The surface this binder covers is a long helical stretch of a cyclic nucleotide-binding domain-containing protein from Actinomycetota, with leucines at one end, two tryptophans at the other and a partly nonpolar patch alongside. The 83-residue minibinder lay against it with two helices. All structures and binding effects described here came from prediction, not laboratory measurement.

Target sequence: MEDPAVGMSALESMPLFAGVPQHDLQNVLKLGEIRSYEPGGSIVERGDPADALYIILRGVAEVEVGGRQHSMKQGEFFGEMGVITGKKRTATVTATERVDALRIGAQELENFLLHQPQVTLAMMKSLVERLREVQARIDAWAGVW

Starting binder, the chain receiving all substitutions: MTKKEFKRRMLKLLDQADETQGKIRKLFKDIDEEVMRKWDSLSEEQKKHYIETRKKYGEKFDKLVMDISFVRRILLKIYEQMN

Predicted starting complex, target first:
């Protein structure tokens, strides 16, 4: 996928970027490169250098986390743990259908956010709100038992 | 935004994240224990519902924890670098 409008539309729909002005999202899109993967293709492999963050723009990928398979879809990202620790990838992420992903060099994204304290606070606020939504669903589910 | 104001907003959000994660872990523990106590009396449909729903919420929770960890590290670096 090489259409910038589609990449921009995907970023605008992501909860991670809620509260981020469109101008700043355009800069996020420009920081990276869109890559496409066929079903069965590895997006990252265990042992690879952890040099980039990947944001799923379309499609579904899978990774094993804590002994469980974890599906990842539009608006989710991965690769941040290797970026944070400087260590190699700890898991393989595999496309289960065609995936388009935005690849952003880890340093480029971090440098952008480091100069945007209000954007970074807004991102954390959005994540906390989503965590509370999940809590509420689990709490309601607890009432079934 | 001043360093003092950023610290106040950052710490509030980090505390809220920690508190909510703790509540979710307690909810999972309580649900898992209740289901285990009833396991032999549950229908196969109830067992399947528990397994599938627990997996769904566990996956959502794990991903949010990872996302929050990423943003937390950046927030701490911003604070460390402010004058």
């Amino acid at each position: 996928m090489e259409d910038p409008a589609v990449g921009m539309s995907a970023l605008e729909s992501m909860p991670l970027f809620a509260g981020v002005p469109q101008h700043d999202l355009q800069n996020v899109l420009k920081l990276g490169e869109i890559r496409s993967y066929e079903p069965g293709g590895s997006i990252v492999e265990r042992g690879d250098p952890a040099d980039a963050l990947y944001i799923i723009l379309r499609g579904v990928a899978e990774v094993e986390v804590g002994g469980r398979q974890h599906s990842m879809k539009q608006g989710e990202f991965f690769g941040e743990m290797g970026v944070i620790t400087g260590k190699k990838r700890t898991a393989t992420v595999t496309a289960t259908e065609r995936v388009d992903a935005l690849r952003i060099g880890a340093q480029e994204l971090e440098n952008f956010l480091l100069h945007q304290p209000q954007v970074t606070l807004a991102m954390m606020k959005s994540l906390v709100e989503r965590l509370r939504e999940v809590q509420a669903r689990i709490d309601a589910w607890a009432g079934v038992w | 935004m001043t360093k003092k104001e950023f610290k106040r907003r950052m710490l509030k959000l980090l505390d809220q994240a920690d508190e909510t994660q703790g509540k979710i872990r307690k909810l999972f523990k309580d649900i898992d224990e209740e289901v285990m106590r009833k396991w032999d009396s549950l229908s196969e449909e109830q067992k399947k519902h528990y397994i599938e729903t627990r997996k769904k919420y566990g996956e959502k929770f794990d991903k949010l924890v990872m996302d929050i960890s990423f943003v937390r590290r950046i927030l701490l670096k911003i604070y460390e670098q402010m004058n």

## Trial 1: Q21Y, Y57W, E59Q, F70L

The binder's Gln21 grazed target Leu131, Tyr57 lay on Arg137, Ile138 and Trp141, Glu59 met His70, and Phe70 covered Glu80, Ile84 and Leu109. Against the target, the variant was predicted to perform on par with the start, which was retained. Tyr21 settled on Leu131 and Trp57 traded Trp141 for Val134, but Gln59 disengaged and Leu70 kept only Ile84. Gains and losses may have cancelled.

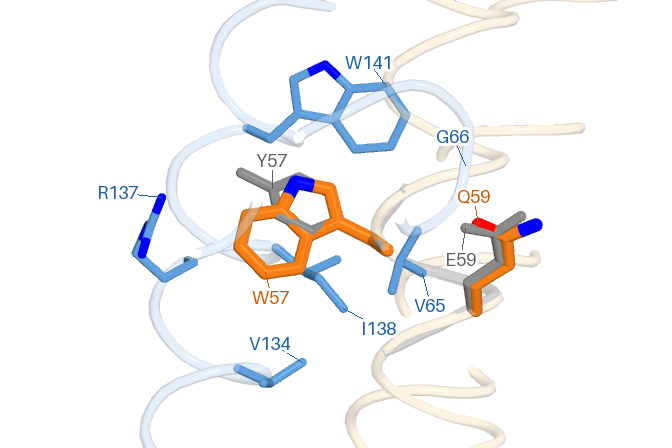
Y57W and E59Q near target Val65, Val134, Arg137, Ile138 and Trp141, with the old binder overlaid on the new pose (old side chains gray, new orange, target blue). In every panel, a dashed line is a polar contact in that particular model; the description keeps to bonds found in a majority of the models.

## Trial 2: Y57T, M66R

These substitutions replaced the binder's Tyr57 ring and Met66, which rested on target Met81. Predicted binding afterwards was about the same. Thr57 held only Ile138 and Arg66 merely brushed Glu80, suggesting that neither original side chain was essential.

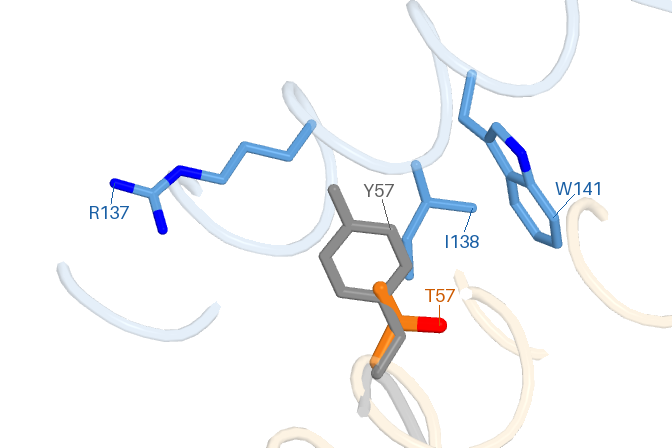
Y57T beside target Arg137, Ile138 and Trp141.

## Trial 3: Q21K, I78L

Binder Gln21 skimmed target Leu131, while Ile78, late in the second helix, sat on Leu114, Pro117 and Thr120. Compared with the start, the variant was computed to be equivalent. Both replacements kept those contacts, and binder Gln81 hydrogen-bonded to the Leu114 backbone. Leucine apparently supplied much the same nonpolar surface as isoleucine.

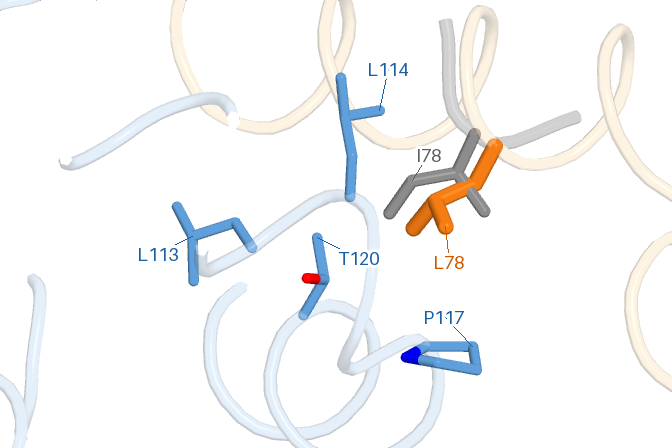
I78L among target Leu113, Leu114, Pro117 and Thr120.

## Trial 4: H49N, K56E, K63Y, I68A

Along the binder's second helix, His49 hydrogen-bonded to target Trp141 and Lys63 to the Phe77 backbone. Ile68 lay on Met124 and Leu127, and Lys56 had no stable partner. The modelled consequence was improved binding, making this the best design so far.

Glu56 formed a salt bridge with target Arg68 and a hydrogen bond with His70, while Tyr63 lay against Glu80 and hydrogen-bonded to Thr90. These gains plausibly outweighed the loosened contacts at Asn49 and Ala68, though no substitution was tested alone. All four were carried forward.

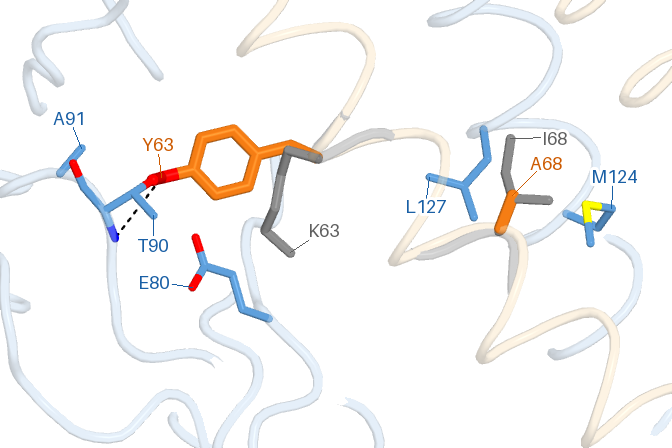
K63Y and I68A near target Glu80, Thr90, Met124 and Leu127, with the old binder overlaid on the new pose.

## Trial 5: Q16D, Y50F, F61M, I74R

Binder Gln16 touched target Val128, Tyr50 both tryptophans, and Phe61 Leu131; Ile74 sat among Glu110, Leu113, Leu114 and Thr120. The substitutions were neutral for predicted affinity and were not kept. Asp16 paired with target Arg132 and Arg74 with Glu110, but position 74 lost its nonpolar contacts and binder Lys77 lost its own Glu110 bridge, probably offsetting the new pairs.

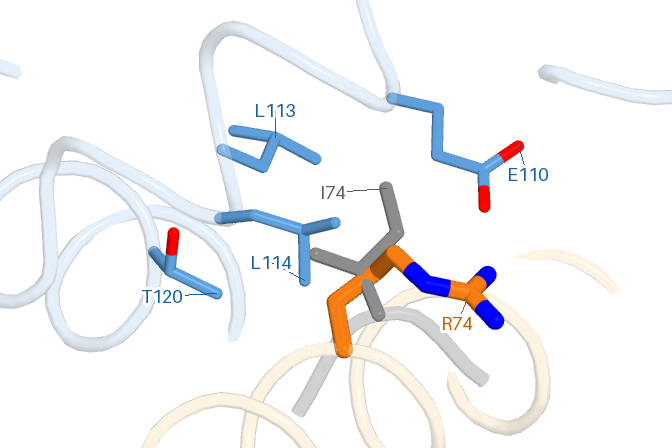
I74R beside target Glu110, Leu113, Leu114 and Thr120.

## Trial 6: M10Q, K55G, E56R, L75E

Binder Met10 grazed target Leu121, Lys55 touched Gly66, Glu56 paired with Arg68, and Leu75 nestled against Thr120, Leu121 and Met124. The variant was predicted to perform far worse than the best design so far. It could not be placed reliably, so its contacts are unknown. Plausible causes include a carboxylate on nonpolar surface at 75, repulsion between Arg56 and target Arg68, and a helix loosened by glycine.

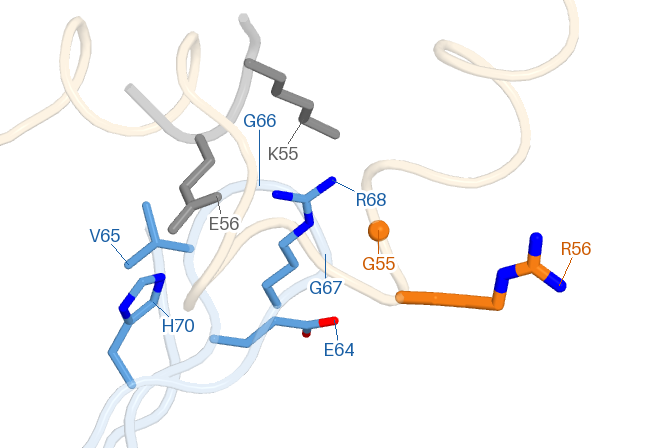
E56R and K55G near target Val65, Gly66, Arg68 and His70, with the variant overlaid on the earlier design's pose.

## Trial 7: K55H, D67T

Binder Lys55 touched target Gly66, and Asp67, midway along the second helix, touched Leu127. Computed binding after these substitutions was essentially unchanged. Thr67 added Met81 and Ile84, but His55 had no lasting contact and binder Thr53 lost a hydrogen bond to target Arg68, perhaps an even exchange.

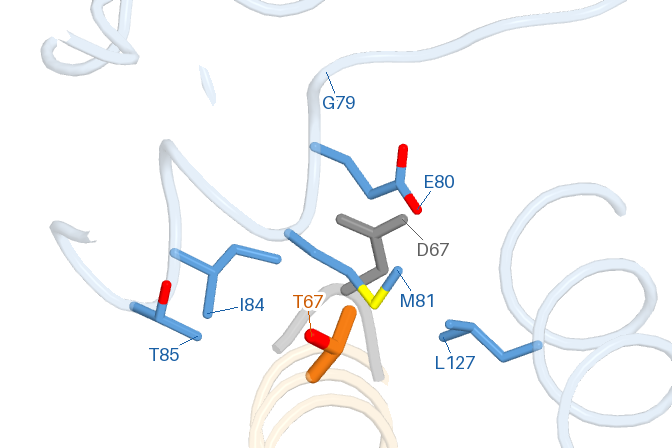
D67T among target Glu80, Met81, Ile84 and Leu127.

## Trial 8: Q46K, D67L

Binder Gln46 only just reached target Trp145, and Asp67 still lay against Leu127. Relative to the best design so far, the pair was predicted to bind far better, and both were carried forward.

Leu67 gathered target Pro15, Leu16, Ile84 and Leu127 into one nonpolar cluster, with binder Tyr63 now reaching Pro15 and Phe70 reaching Leu16. Burying leucine instead of a charge, which is costly to strip of water, is the likeliest explanation. Lys46 also settled on Trp145, however, and may share the credit.

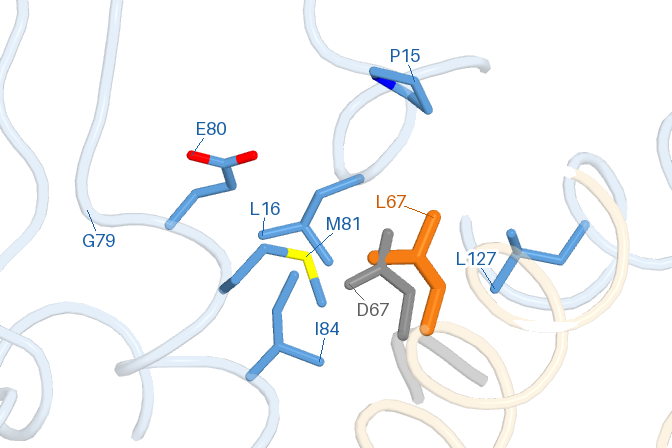
D67L among target Pro15, Leu16, Met81, Ile84 and Leu127.

## Trial 9: A17E, Y50F

Ala17, in the binder's first helix, lightly touched target Met124, Val128 and Leu131, while Tyr50 lay on Trp141 and Trp145. The predicted result was that binding held. Glu17 rested on Met124 and Phe50 kept both tryptophans, suggesting that the tyrosine hydroxyl contributed little.

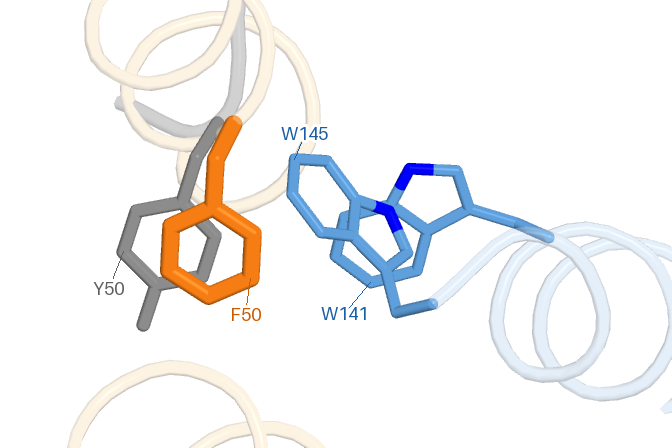
Y50F beside target Trp141 and Trp145.

## Trial 10: Q21N, F28Y

Binder Gln21 by now rested on target Leu131, and Phe28 on Ile138. These first-helix substitutions were neutral with respect to modelled affinity. The shorter Asn21 drew back from Leu131, apparently at little cost, and Tyr28 preserved the ring contact.

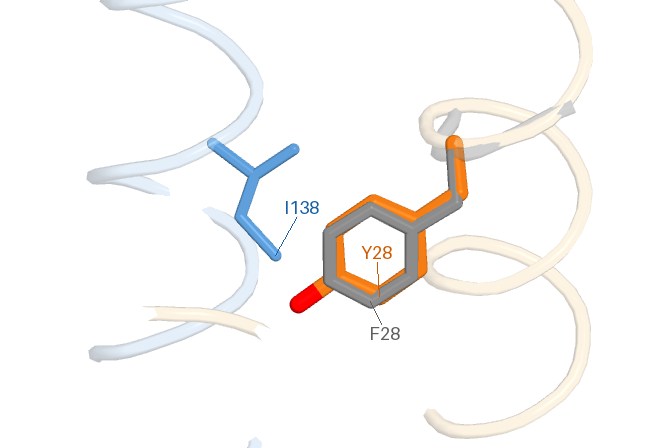
F28Y beside target Ile138.

## Trial 11: Y57L, F70Y

Binder Tyr57 covered target Arg137, Ile138 and Trp141, and Phe70 covered Leu16 and Ile84. In the prediction, the variant performed on par with the best design so far. Both replacements kept their partners, so nonpolar bulk seemed sufficient. A new salt bridge from binder Glu56 to target Arg137 brought no evident net gain.

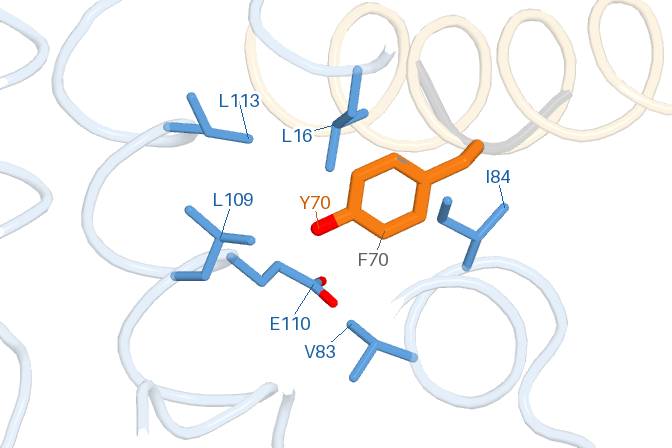
F70Y near target Leu16, Val83, Ile84 and Leu109.

## Trial 12: R9L, L67R, R73Q, I74K

Binder Arg9 lay on target Leu121, Leu67 filled the nonpolar cluster, Arg73 paired with Glu110, and Ile74 touched Glu110, Leu113, Leu114 and Thr120. Predicted binding after these substitutions was weaker.

Leu9 kept its contact. Arg67 found a salt bridge with target Glu80 but left Pro15, Leu16 and Ile84, and binder Tyr63 and Phe70 lost Pro15 and Leu16 respectively. Gln73 disengaged, and Lys74 made only a bridge to Glu110. Since a positive charge at 74 was tolerated in trial 5, the disrupted cluster is the leading suspect, although it was not isolated.

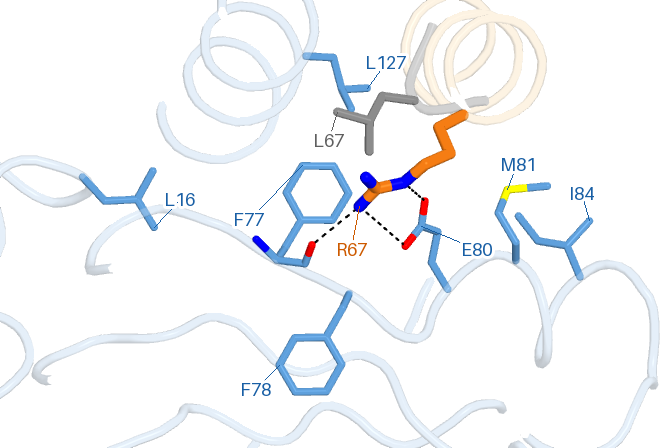
L67R among target Leu16, Phe77, Glu80, Met81, Ile84 and Leu127.

## Trial 13: M10R, L42A

Binder Met10 skimmed target Leu121, and Leu42, in the loop between the helices, touched Trp145. Set against the best design so far, the variant was computed to be equivalent. Arg10 stayed peripheral and Ala42 still reached Trp145, which may explain the tolerance.

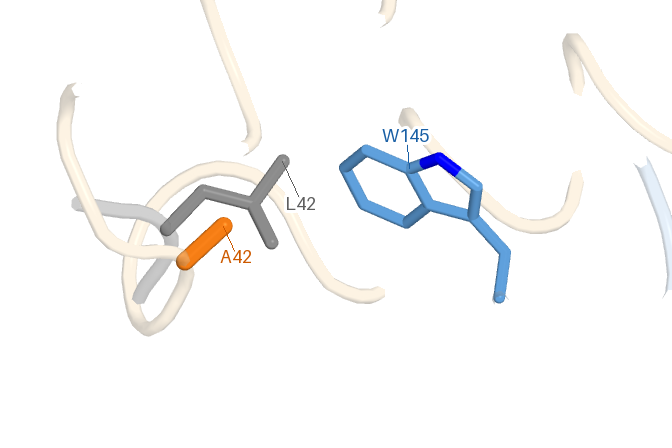
L42A beside target Trp145.

## Trial 14: Y57L, S69A

Binder Tyr57 lay on target Arg137, Ile138 and Trp141, whereas Ser69 had no regular partner. The modelled consequence was that binding held steady. Leu57 again kept all three contacts and Ala69 made none, supporting the idea that position 57 did not need a ring.

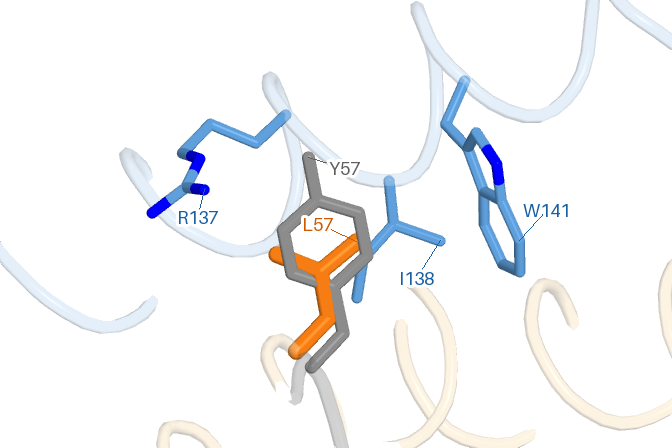
Y57L against target Arg137, Ile138 and Trp141.

## Trial 15: K38I, F61L

Binder Lys38 hydrogen-bonded to the backbone of target Trp145, and Phe61 rested on Leu131. The substitutions left expected affinity about where it was. Ile38 lost the bond and Leu61 only brushed Leu131, so neither original contact appeared decisive.

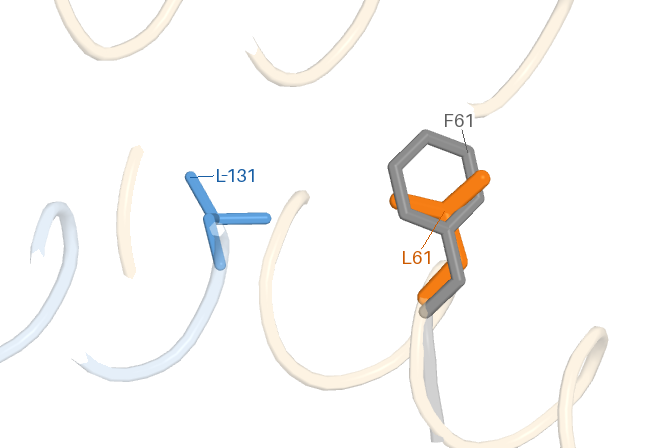
F61L beside target Leu131.

## Trial 16: F28Y, K38E, L67Y, Q81E

Binder Phe28 touched target Ile138, Lys38 bonded to Trp145, Leu67 occupied the cluster, and Gln81 grazed Leu114. The variant was predicted to perform on par with the best design so far and was not adopted. Tyr28 kept its contact, while both glutamates lacked stable partners. Tyr67 retained all four of leucine's neighbours, added Met81 and hydrogen-bonded to Glu80. Unlike arginine, its ring apparently reached that acid while still covering the nonpolar patch.

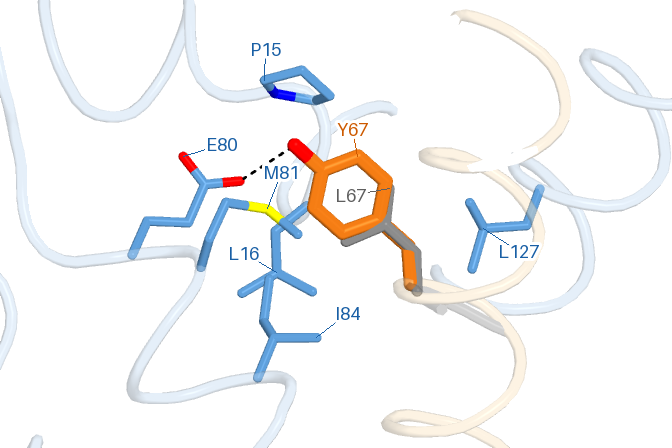
L67Y among target Pro15, Leu16, Glu80, Met81, Ile84 and Leu127.

## What this target wants

The best design overall came from trial 8. It carried Q46K, H49N, K56E, K63Y, D67L and I68A, and was predicted to bind far better than the start, with a confidently modelled interface.

Final sequence: MTKKEFKRRMLKLLDQADETQGKIRKLFKDIDEEVMRKWDSLSEEKKKNYIETRKEYGEKFDYLVMLASFVRRILLKIYEQMN

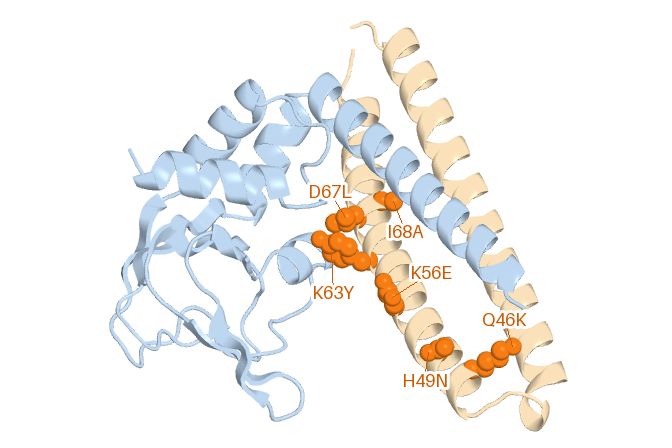
The final complex, with the target pale blue, the binder pale orange and side chains that differ from the start as orange spheres.

The predictions favor a large, uncharged side chain at binder position 67, leucine or tyrosine, against target Pro15, Leu16, Ile84 and Leu127, flanked by aromatic residues at 63 and 70. Nonpolar binder residues Phe6, Leu13, Val71, Ile74, Leu75 and Ile78 covered the target's leucine-rich end, with Arg73 and Lys77 pairing with its Glu110 at the rim. Farther along, binder Ile24, Leu27, Phe28, Ile31, Tyr50 and Tyr57 followed the target from Leu131 to Trp145. Many of these positions were never varied, but tyrosine and phenylalanine both served at 28 and 50, and 57 was permissive. Glutamate at 56 accompanied an improvement, though its contacts were not steady in the final model.

The features to avoid, inferred from substitutions made in groups, are a charge at 67, an acid at 75, and possibly glycine at 55 or arginine at 56. Overall, the predictions favor keeping the nonpolar surface covered over trading that coverage for extra salt bridges.